# Nanobody mutations against a SUI1 family protein

The nanobody covered a mostly helical surface, and an adjoining loop, on a translation initiation factor SUI1 family protein from Parabasalia. This surface mixed aromatic and aliphatic side chains with lysines, asparagines and acidic residues.

Target, possibly one domain of the protein: MSADPFKDADLPEDPFDDKDDPTVGVISEPVNEVHIRIQQRNGKKCLTLVQGLPPKLNLKKVMQYFKKNFCCNGTIVEDDAAGRVLQLTGDQRKVIADFLINEKICRKEQVKIHGVL

Starting nanobody (VHH): EVQLVESGGGTVQPGGSLRLSCEVSGTSVSIAVVGWDRQAPGKQRELVATITSSGTTRYADSVKGRFAISRDKDKNTVYLEMNNLKPEDTAVYYCDVIIIASLYTDDPDSWGQGTQVTVSS

The predicted pose of the binder on its target:
């Protein structure tokens, strides 16, 4: 032990007050963000990663749509930190963002495109 | 429940034309994404064309300029007009319908049995 007892008492115990939050059902929906990233594979090849899609979506059906409409391949992976992430071949960032916004699945401010376009 | 019936396939000579039909019941084609896929013997199933609920169309590069997807709201039917057909267009053609609302459900997908298109002399 580094002989450094924490001066502020915020660290040792994290009380989870999820049951004591009466406003969960009444506050305006917080901004749920959808993150669309690119991951470089080998020079010219890349993957598009889509994280944070609305939880009510059936991601298998969404993936089928993306593969059909964008002429690509893809898979859904489970990540401990990010949850379910859609991986698509190629740079599909713009077409995915446009789809989510135009079909009113997400608002424009919810969609975050990362990386250089 | 969504049901799909494909028709309009047949045998034609190179350069010929066909119109495929997909009659949809259980939903409206005006609120769905409709696609046509095809599968040739020994090949993987590939996307041919789609039309979204908003009317946006997309085509595989191999058919762009020769095929046209459309819909008829009154008959609740989706069409694939195929012109200047080539032997490499020979395949079983399948209609597929994706309802935007169904992206929020676990309901099983519906698809038809397909219709054969053969392009040969």
């Amino acid at each position: 032990m580094s002989a450094d007892p924490f001066k502020d008492a915020d660290l040792p115990e994290d009380p989870f007050d999820d049951k004591d939050d009466p406003t969960v059902g009444v506050i305006s929906e917080p901004v749920n963000e959808v993150h669309i990233r690119i991951q470089q594979r080998n020079g010219k090849k890349c993957l598009t990663l889509v994280q944070g899609l609305p939880p009510k979506l059936n991601l298998k059906k969404v993936m089928q749509y993306f593969k059909k409409n964008f002429c690509c391949n893809g898979t859904i992976v489970e990540d401990d930190a990010a949850g379910r992430v859609l991986q698509l071949t190629g740079d599909q960032r713009k077409v995915i963002a446009d789809f989510l916004i135009n079909e009113k699945i997400c608002r424009k401010e919810q969609v975050k495109i990362h990386g250089v376009l | 429940e969504v049901q799909l019936v494909e028709s309009g396939g047949g045998t034609v000579q190179p350069g010929g034309s066909l119109r495929l039909s997909c009659e949809v019941s259980g939903t409206s084609v005006s609120i769905a994404v409709v696609g046509w896929d095809r599968q040739a013997p020994g090949k993987q199933r590939e996307l041919v064309a789609t039309i979204t609920s908003s009317g946006t169309t997309r085509y595989a590069d191999s058919v762009k300029g020769r095929f046209a997807i459309s819909r008829d709201k009154d008959k609740n039917t989706v069409y694939l007009e195929m012109n200047n057909l080539k032997p490499e267009d020979t395949a079983v053609y399948y209609c597929d319908v994706i309802i935007i609302a169904s992206l929020y459900t676990d309901d099983p997908d519906s698809w038809g049995q397909g219709t054969q298109v053969t392009v040969s002399s």

All structures and effects described here came from computational prediction, and none was confirmed by experiment. Each variant was compared with the baseline, the best design up to that point. Residues are numbered sequentially along each chain, without an antibody numbering scheme, and all mutations are in the binder.

## I100M

I100M in CDR3 was predicted to be damaging. The isoleucine had packed against target F99 and E103, and methionine kept both while also reaching Y65. The contacts did not explain the loss, though a more flexible side chain may cost more to hold in place.

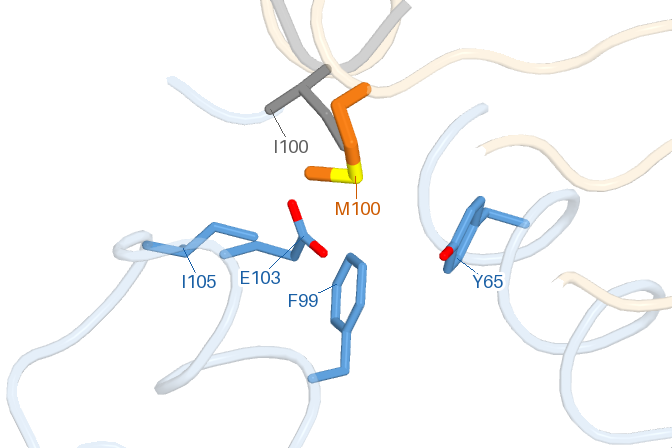
I100M beside target Y65, F99, E103 and I105, with the old side chain gray, the new one orange and target residues blue. In every panel, a dashed line is a polar contact in that particular model; the text counts only contacts that most of the models share.

## L103D

With L103D in CDR3, the modelled interaction became much weaker. The leucine had rested against target K61 and V62 while its backbone hydrogen-bonded to that of N58. The aspartate variant could not be placed reliably, plausibly because a carboxylate suited this largely nonpolar site poorly.

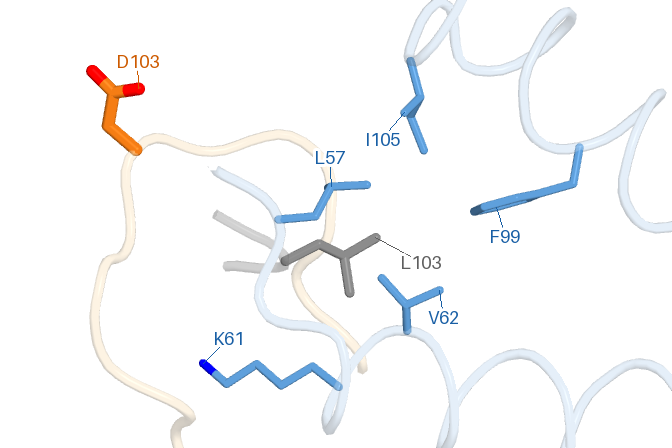
L103D laid onto the earlier design's pose, with target L57, K61, V62, F99 and I105.

## T105Q

The CDR3 mutation T105Q weakened the modelled interaction. Threonine had hydrogen-bonded to target N58 and K61 through its backbone, and to K61 through its side chain. Glutamine kept only the bond to N58, although binder L103 gained contact with target F99. The longer side chain may have fitted poorly beside the lysine.

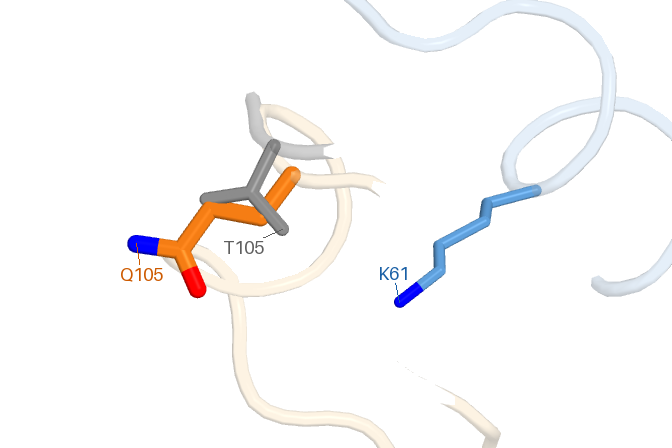
T105Q next to target K61.

## I98M

I98M, also in CDR3, was predicted to be tolerated, with no clear gain. Both side chains lay against target Y65, suggesting that either hydrophobic shape could cover the ring. The baseline kept isoleucine.

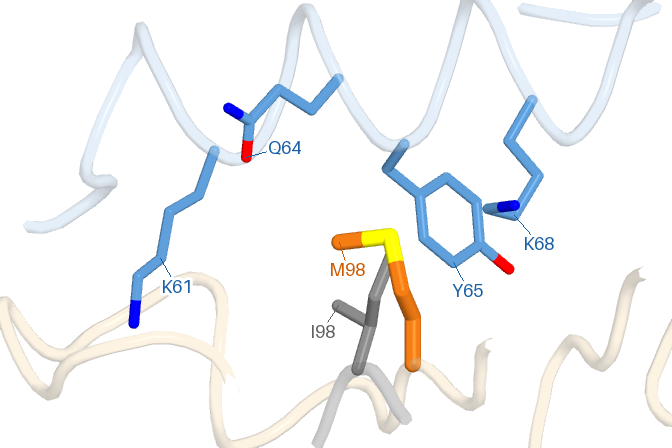
I98M with target K61, Q64, Y65 and K68.

## D96E

The modelled interaction was essentially unchanged by D96E in CDR3. Glutamate preserved the salt bridge to target K68 but lost the aspartate's packing against it, while binder L103 picked up target F99. Charge seemed to matter more than length, and the mutation was not retained.

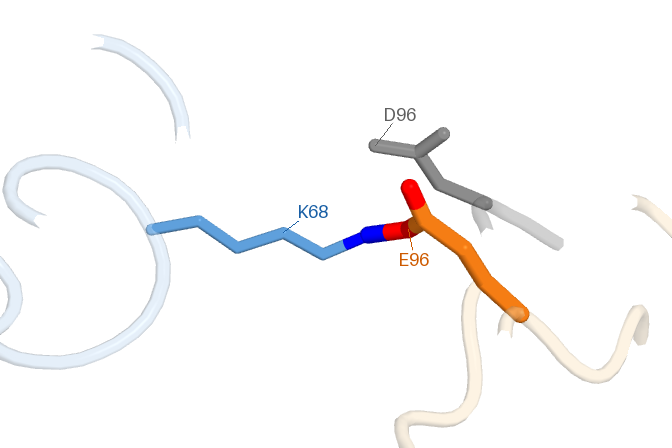
D96E beside target K68.

## Y104G

Y104G in CDR3 was predicted to be severely damaging. The tyrosine had covered target loop residues K56 and L57, and without it no reliable binding arrangement emerged. Glycine removed that packing surface and probably loosened CDR3 as well.

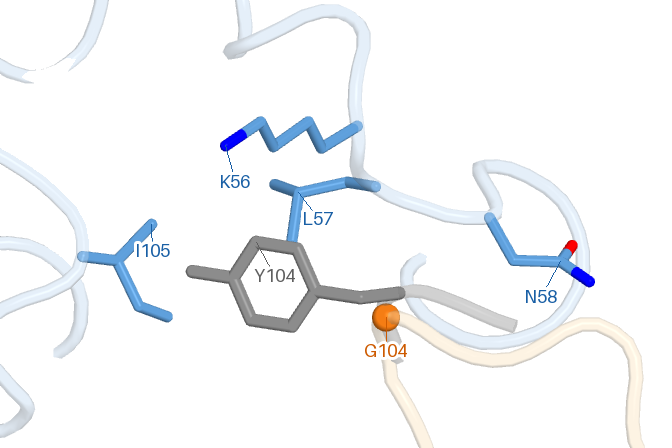
Y104G with target K56, L57, N58 and I105.

## L103V

L103V made the modelled interaction far weaker. Where leucine had packed on target K61 and V62, valine left the placement of the binder uncertain. Hydrophobicity alone was evidently insufficient: valine is shorter and branches next to the backbone, which may have disturbed both the packing and the backbone bond to target N58.

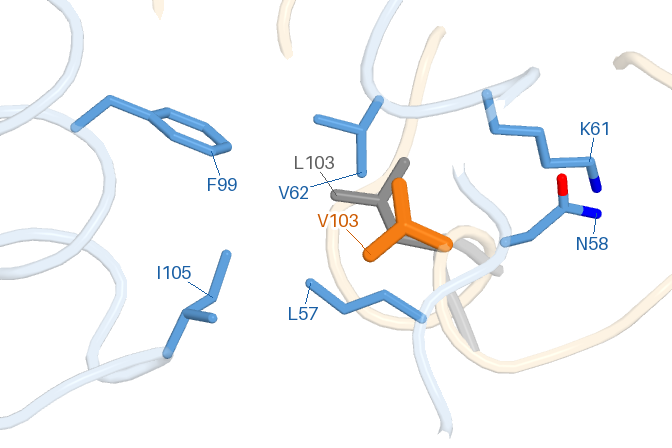
L103V among target L57, N58, K61, V62, F99 and I105.

## L103T

The prediction for L103T was also strongly damaging. Threonine has roughly valine's shape with an added polar character, and again no dependable complex was found. All three replacements were consistent with a need for a larger nonpolar side chain against target K61 and V62.

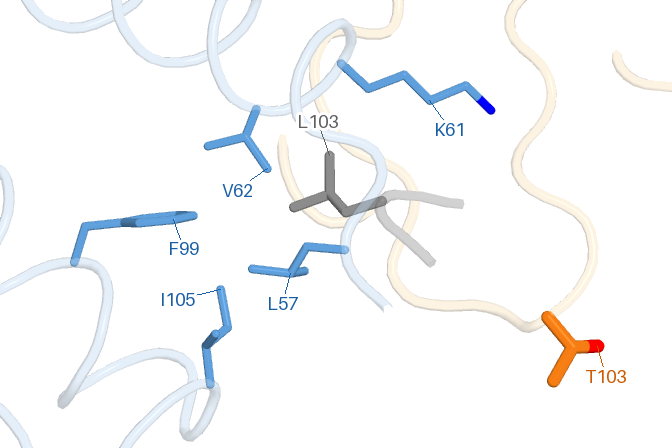
L103T superimposed on the earlier design's pose, with target L57, K61, V62, F99 and I105.

## T52W

T52W in CDR2 was predicted to be advantageous and became the baseline. Threonine had only grazed target Y65. Tryptophan hydrogen-bonded to it and packed against D98, F99, N102 and E103, its broad ring apparently covering helical surface that had gone unused.

Binder S53 and S54 gained backbone hydrogen bonds to target E103, and S54 also packed on target N102. The gain came despite binder L103 losing its packing, and T105 its side-chain bond, with target K61.

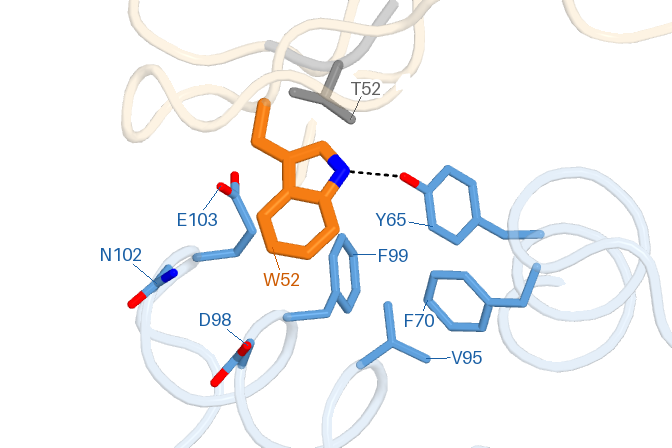
T52W with target Y65, F70, V95, D98, F99, N102 and E103.

## T50E, S53L, R58A and D96N

Combining T50E, S53L and R58A in CDR2 with D96N in CDR3 greatly weakened the modelled interaction. In the baseline, binder T50 had brushed target N69, S53 had hydrogen-bonded to E103, R58 had packed on F70 and V95, and D96 had paired with K68.

The variant had no trustworthy placement. It had given up a hydroxyl, a long side chain and a salt-bridging charge while adding a charge elsewhere, so no single mutation could be blamed.

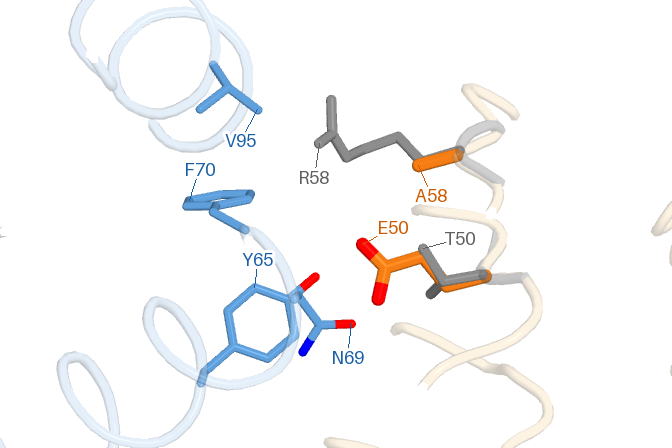
R58A and T50E laid onto the earlier design's pose, with target Y65, N69, F70 and V95.

## D107S

D107S in CDR3 was predicted to be neutral, and the baseline stayed as it was. Both residues hydrogen-bonded to target K61 through the backbone, which probably explained why the acidic side chain was dispensable.

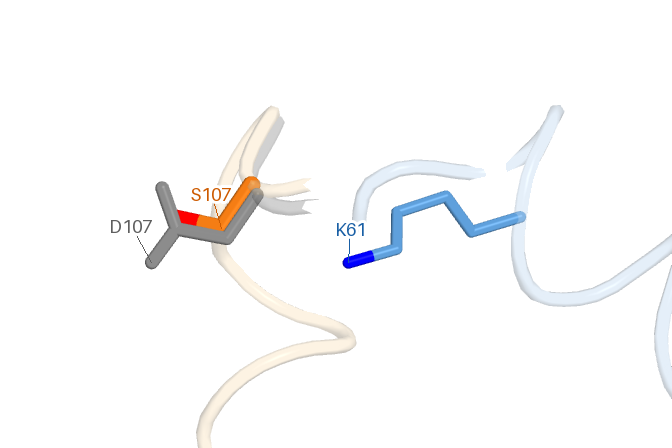
D107S near target K61.

## I31N, L103F, T105D and D107S

The modelled interaction grew stronger with I31N in CDR1 plus L103F, T105D and D107S in CDR3, and all four were carried forward. Phenylalanine kept the leucine's backbone bond to target N58 and its packing on V62 and F99, and added K61 and Y65. Binder D105 retained its backbone bonds to target N58 and K61 and formed a salt bridge with K61. Binder W52 also reached target F70.

Binder position 31 had no stable contact before or after, and position 107 kept its backbone bond. The larger ring and the new charge pair were plausible contributors, but neither was tested alone.

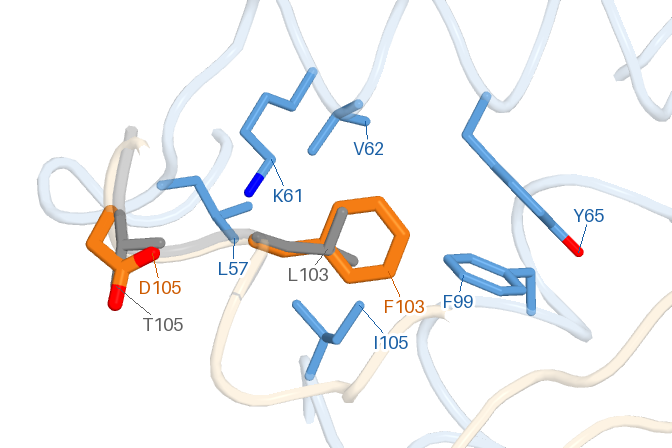
L103F and T105D with target L57, K61, V62, Y65, F99 and I105.

## D106H

Introducing D106H in CDR3 was predicted to be damaging. Aspartate had hydrogen-bonded to target N58, which histidine hardly reached. Binder D105 also lost its salt bridge and backbone bond to target K61. Binder S102 and D109 formed a new hydrogen bond and salt bridge, respectively, with that lysine, but the rearrangement apparently did not compensate.

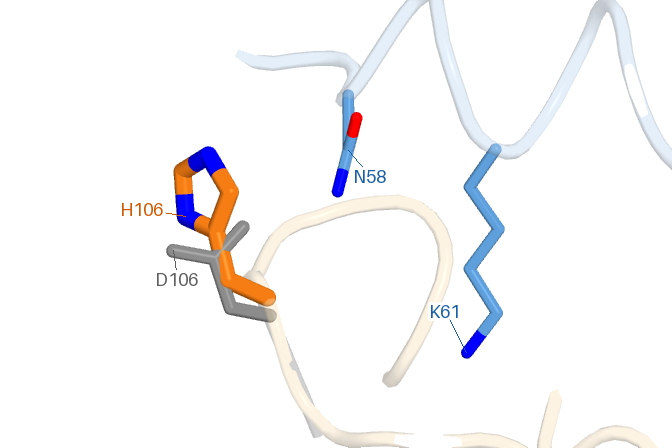
D106H with target N58 and K61.

## R58K

R58K in CDR2 left the modelled interaction weaker. Arginine had packed against target F70 and V95, whereas lysine only skimmed V95. Since the charge was preserved, arginine's reach and flat guanidinium group were probably what suited this spot.

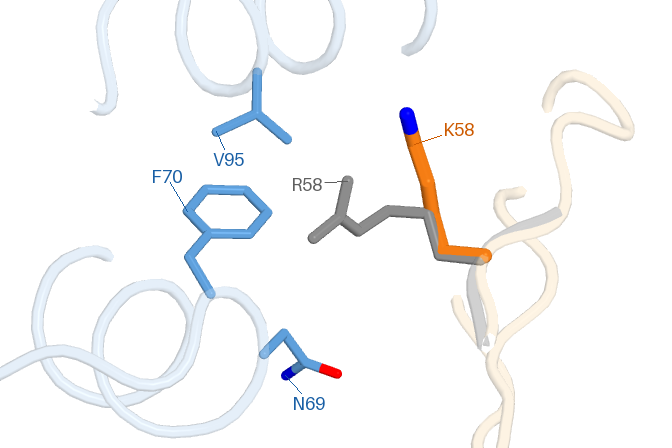
R58K beside target N69, F70 and V95.

## W52T

The reversion W52T was predicted to be highly damaging. The hydrogen bond to target Y65 disappeared, along with packing on F70, D98, F99, N102 and E103. Threonine made only marginal contact with target N69, and binder R58 lost target V95. This supported tryptophan's role as an anchor, even with the altered CDR3.

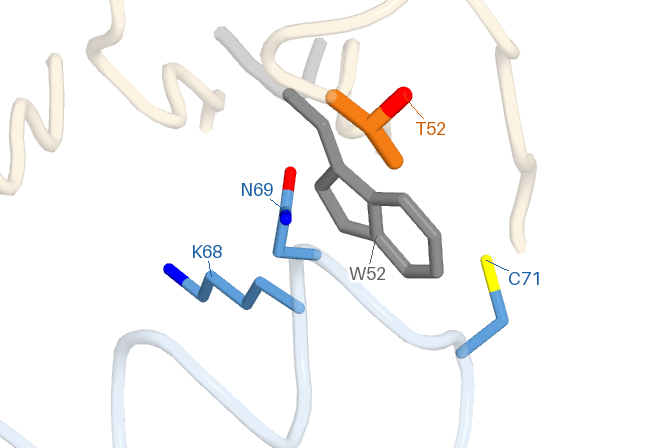
W52T with the old binder laid onto the new pose, showing target K68, N69 and C71.

## V33I

V33I in CDR1 strengthened the modelled interaction and joined the baseline. Valine had packed on target Y65, and isoleucine reached F99 as well. The extra carbon likely filled space beside the two rings while preserving a branched, fairly rigid shape.

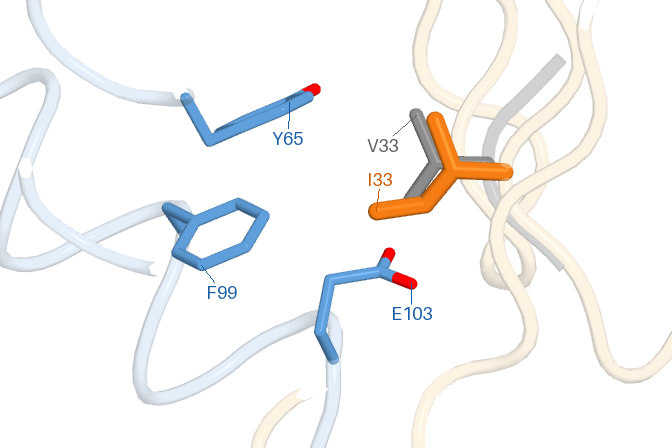
V33I with target Y65, F99 and E103.

## T50I

In CDR2, T50I was predicted to be damaging. Threonine had lightly touched target Y65 and N69. Isoleucine packed more fully on Y65, but binder W52 lost contact with target F70, suggesting that added bulk here disturbed the tryptophan's fit.

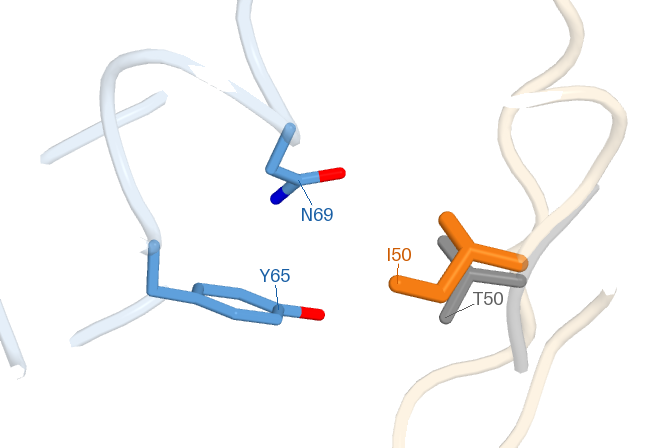
T50I next to target Y65 and N69.

## I99P

I99P in CDR3 was predicted to be advantageous and was kept. Neither residue made a lasting contact with the target, so the contacts offered no explanation. Proline restricts the backbone and may have helped hold the loop in its bound shape.

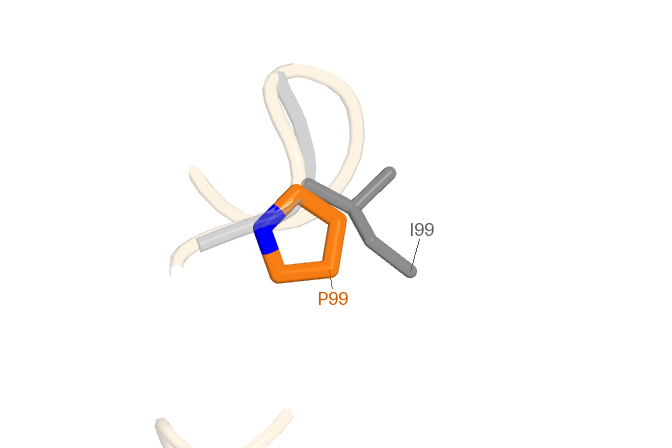
I99P, with no target residue close enough to be drawn.

## I33M

The modelled interaction weakened with I33M in CDR1. Methionine packed on target Y65 and F99 as isoleucine had, and binder F103 even gained target I105. These contacts did not account for the decline, though a flexible, unbranched chain may have fitted less snugly.

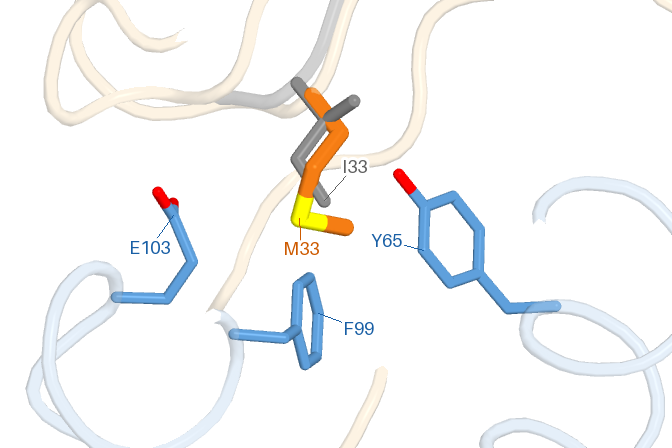
I33M with target Y65, F99 and E103.

## The final design

The best design overall carried I31N, V33I, T52W, I99P, L103F, T105D and D107S. Its modelled interaction was far stronger than that of the starting nanobody, and its interface was predicted with confidence.

Final nanobody: EVQLVESGGGTVQPGGSLRLSCEVSGTSVSNAIVGWDRQAPGKQRELVATIWSSGTTRYADSVKGRFAISRDKDKNTVYLEMNNLKPEDTAVYYCDVIPIASFYDDSPDSWGQGTQVTVSS

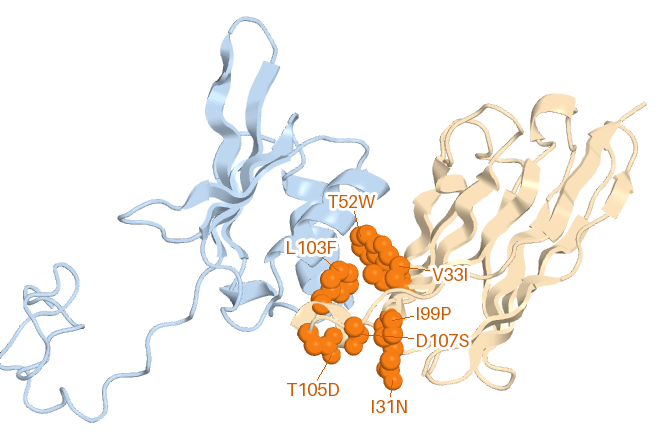
The whole final complex, with the target pale blue, the binder pale orange and side chains that differ from the start as orange spheres.

## What the predictions favored on this target

The predictions favored hydrophobic coverage of target Y65 and F99. Tryptophan at binder position 52 had the clearest support, both when added and when removed. Position 33 did best with isoleucine, position 100 preferred isoleucine to methionine, and position 98 accepted either. Position 103 called for a large nonpolar side chain, leucine or phenylalanine, while Y104 covered target K56 and L57.

Polar contacts surrounded this core. An acid at binder position 96 paired with target K68, as did framework D37. Binder S53 and S54 hydrogen-bonded to target E103, and R58 packed on target F70. The CDR3 backbone held target N58 and K61, helped by binder D106 at N58 and perhaps by proline at 99. Aspartate at 105 was carried along, but its salt bridge was absent from the final model, so its own value remained uncertain.

On these predictions, the binder changes to avoid were small or polar residues at 103, loss of the rings at 52 or 104, and a bulkier hydrophobe at 50. Lysine at 58, glutamine at 105 and histidine at 106 were also disfavored, as was methionine at 33 or 100, even though it brought extra contacts.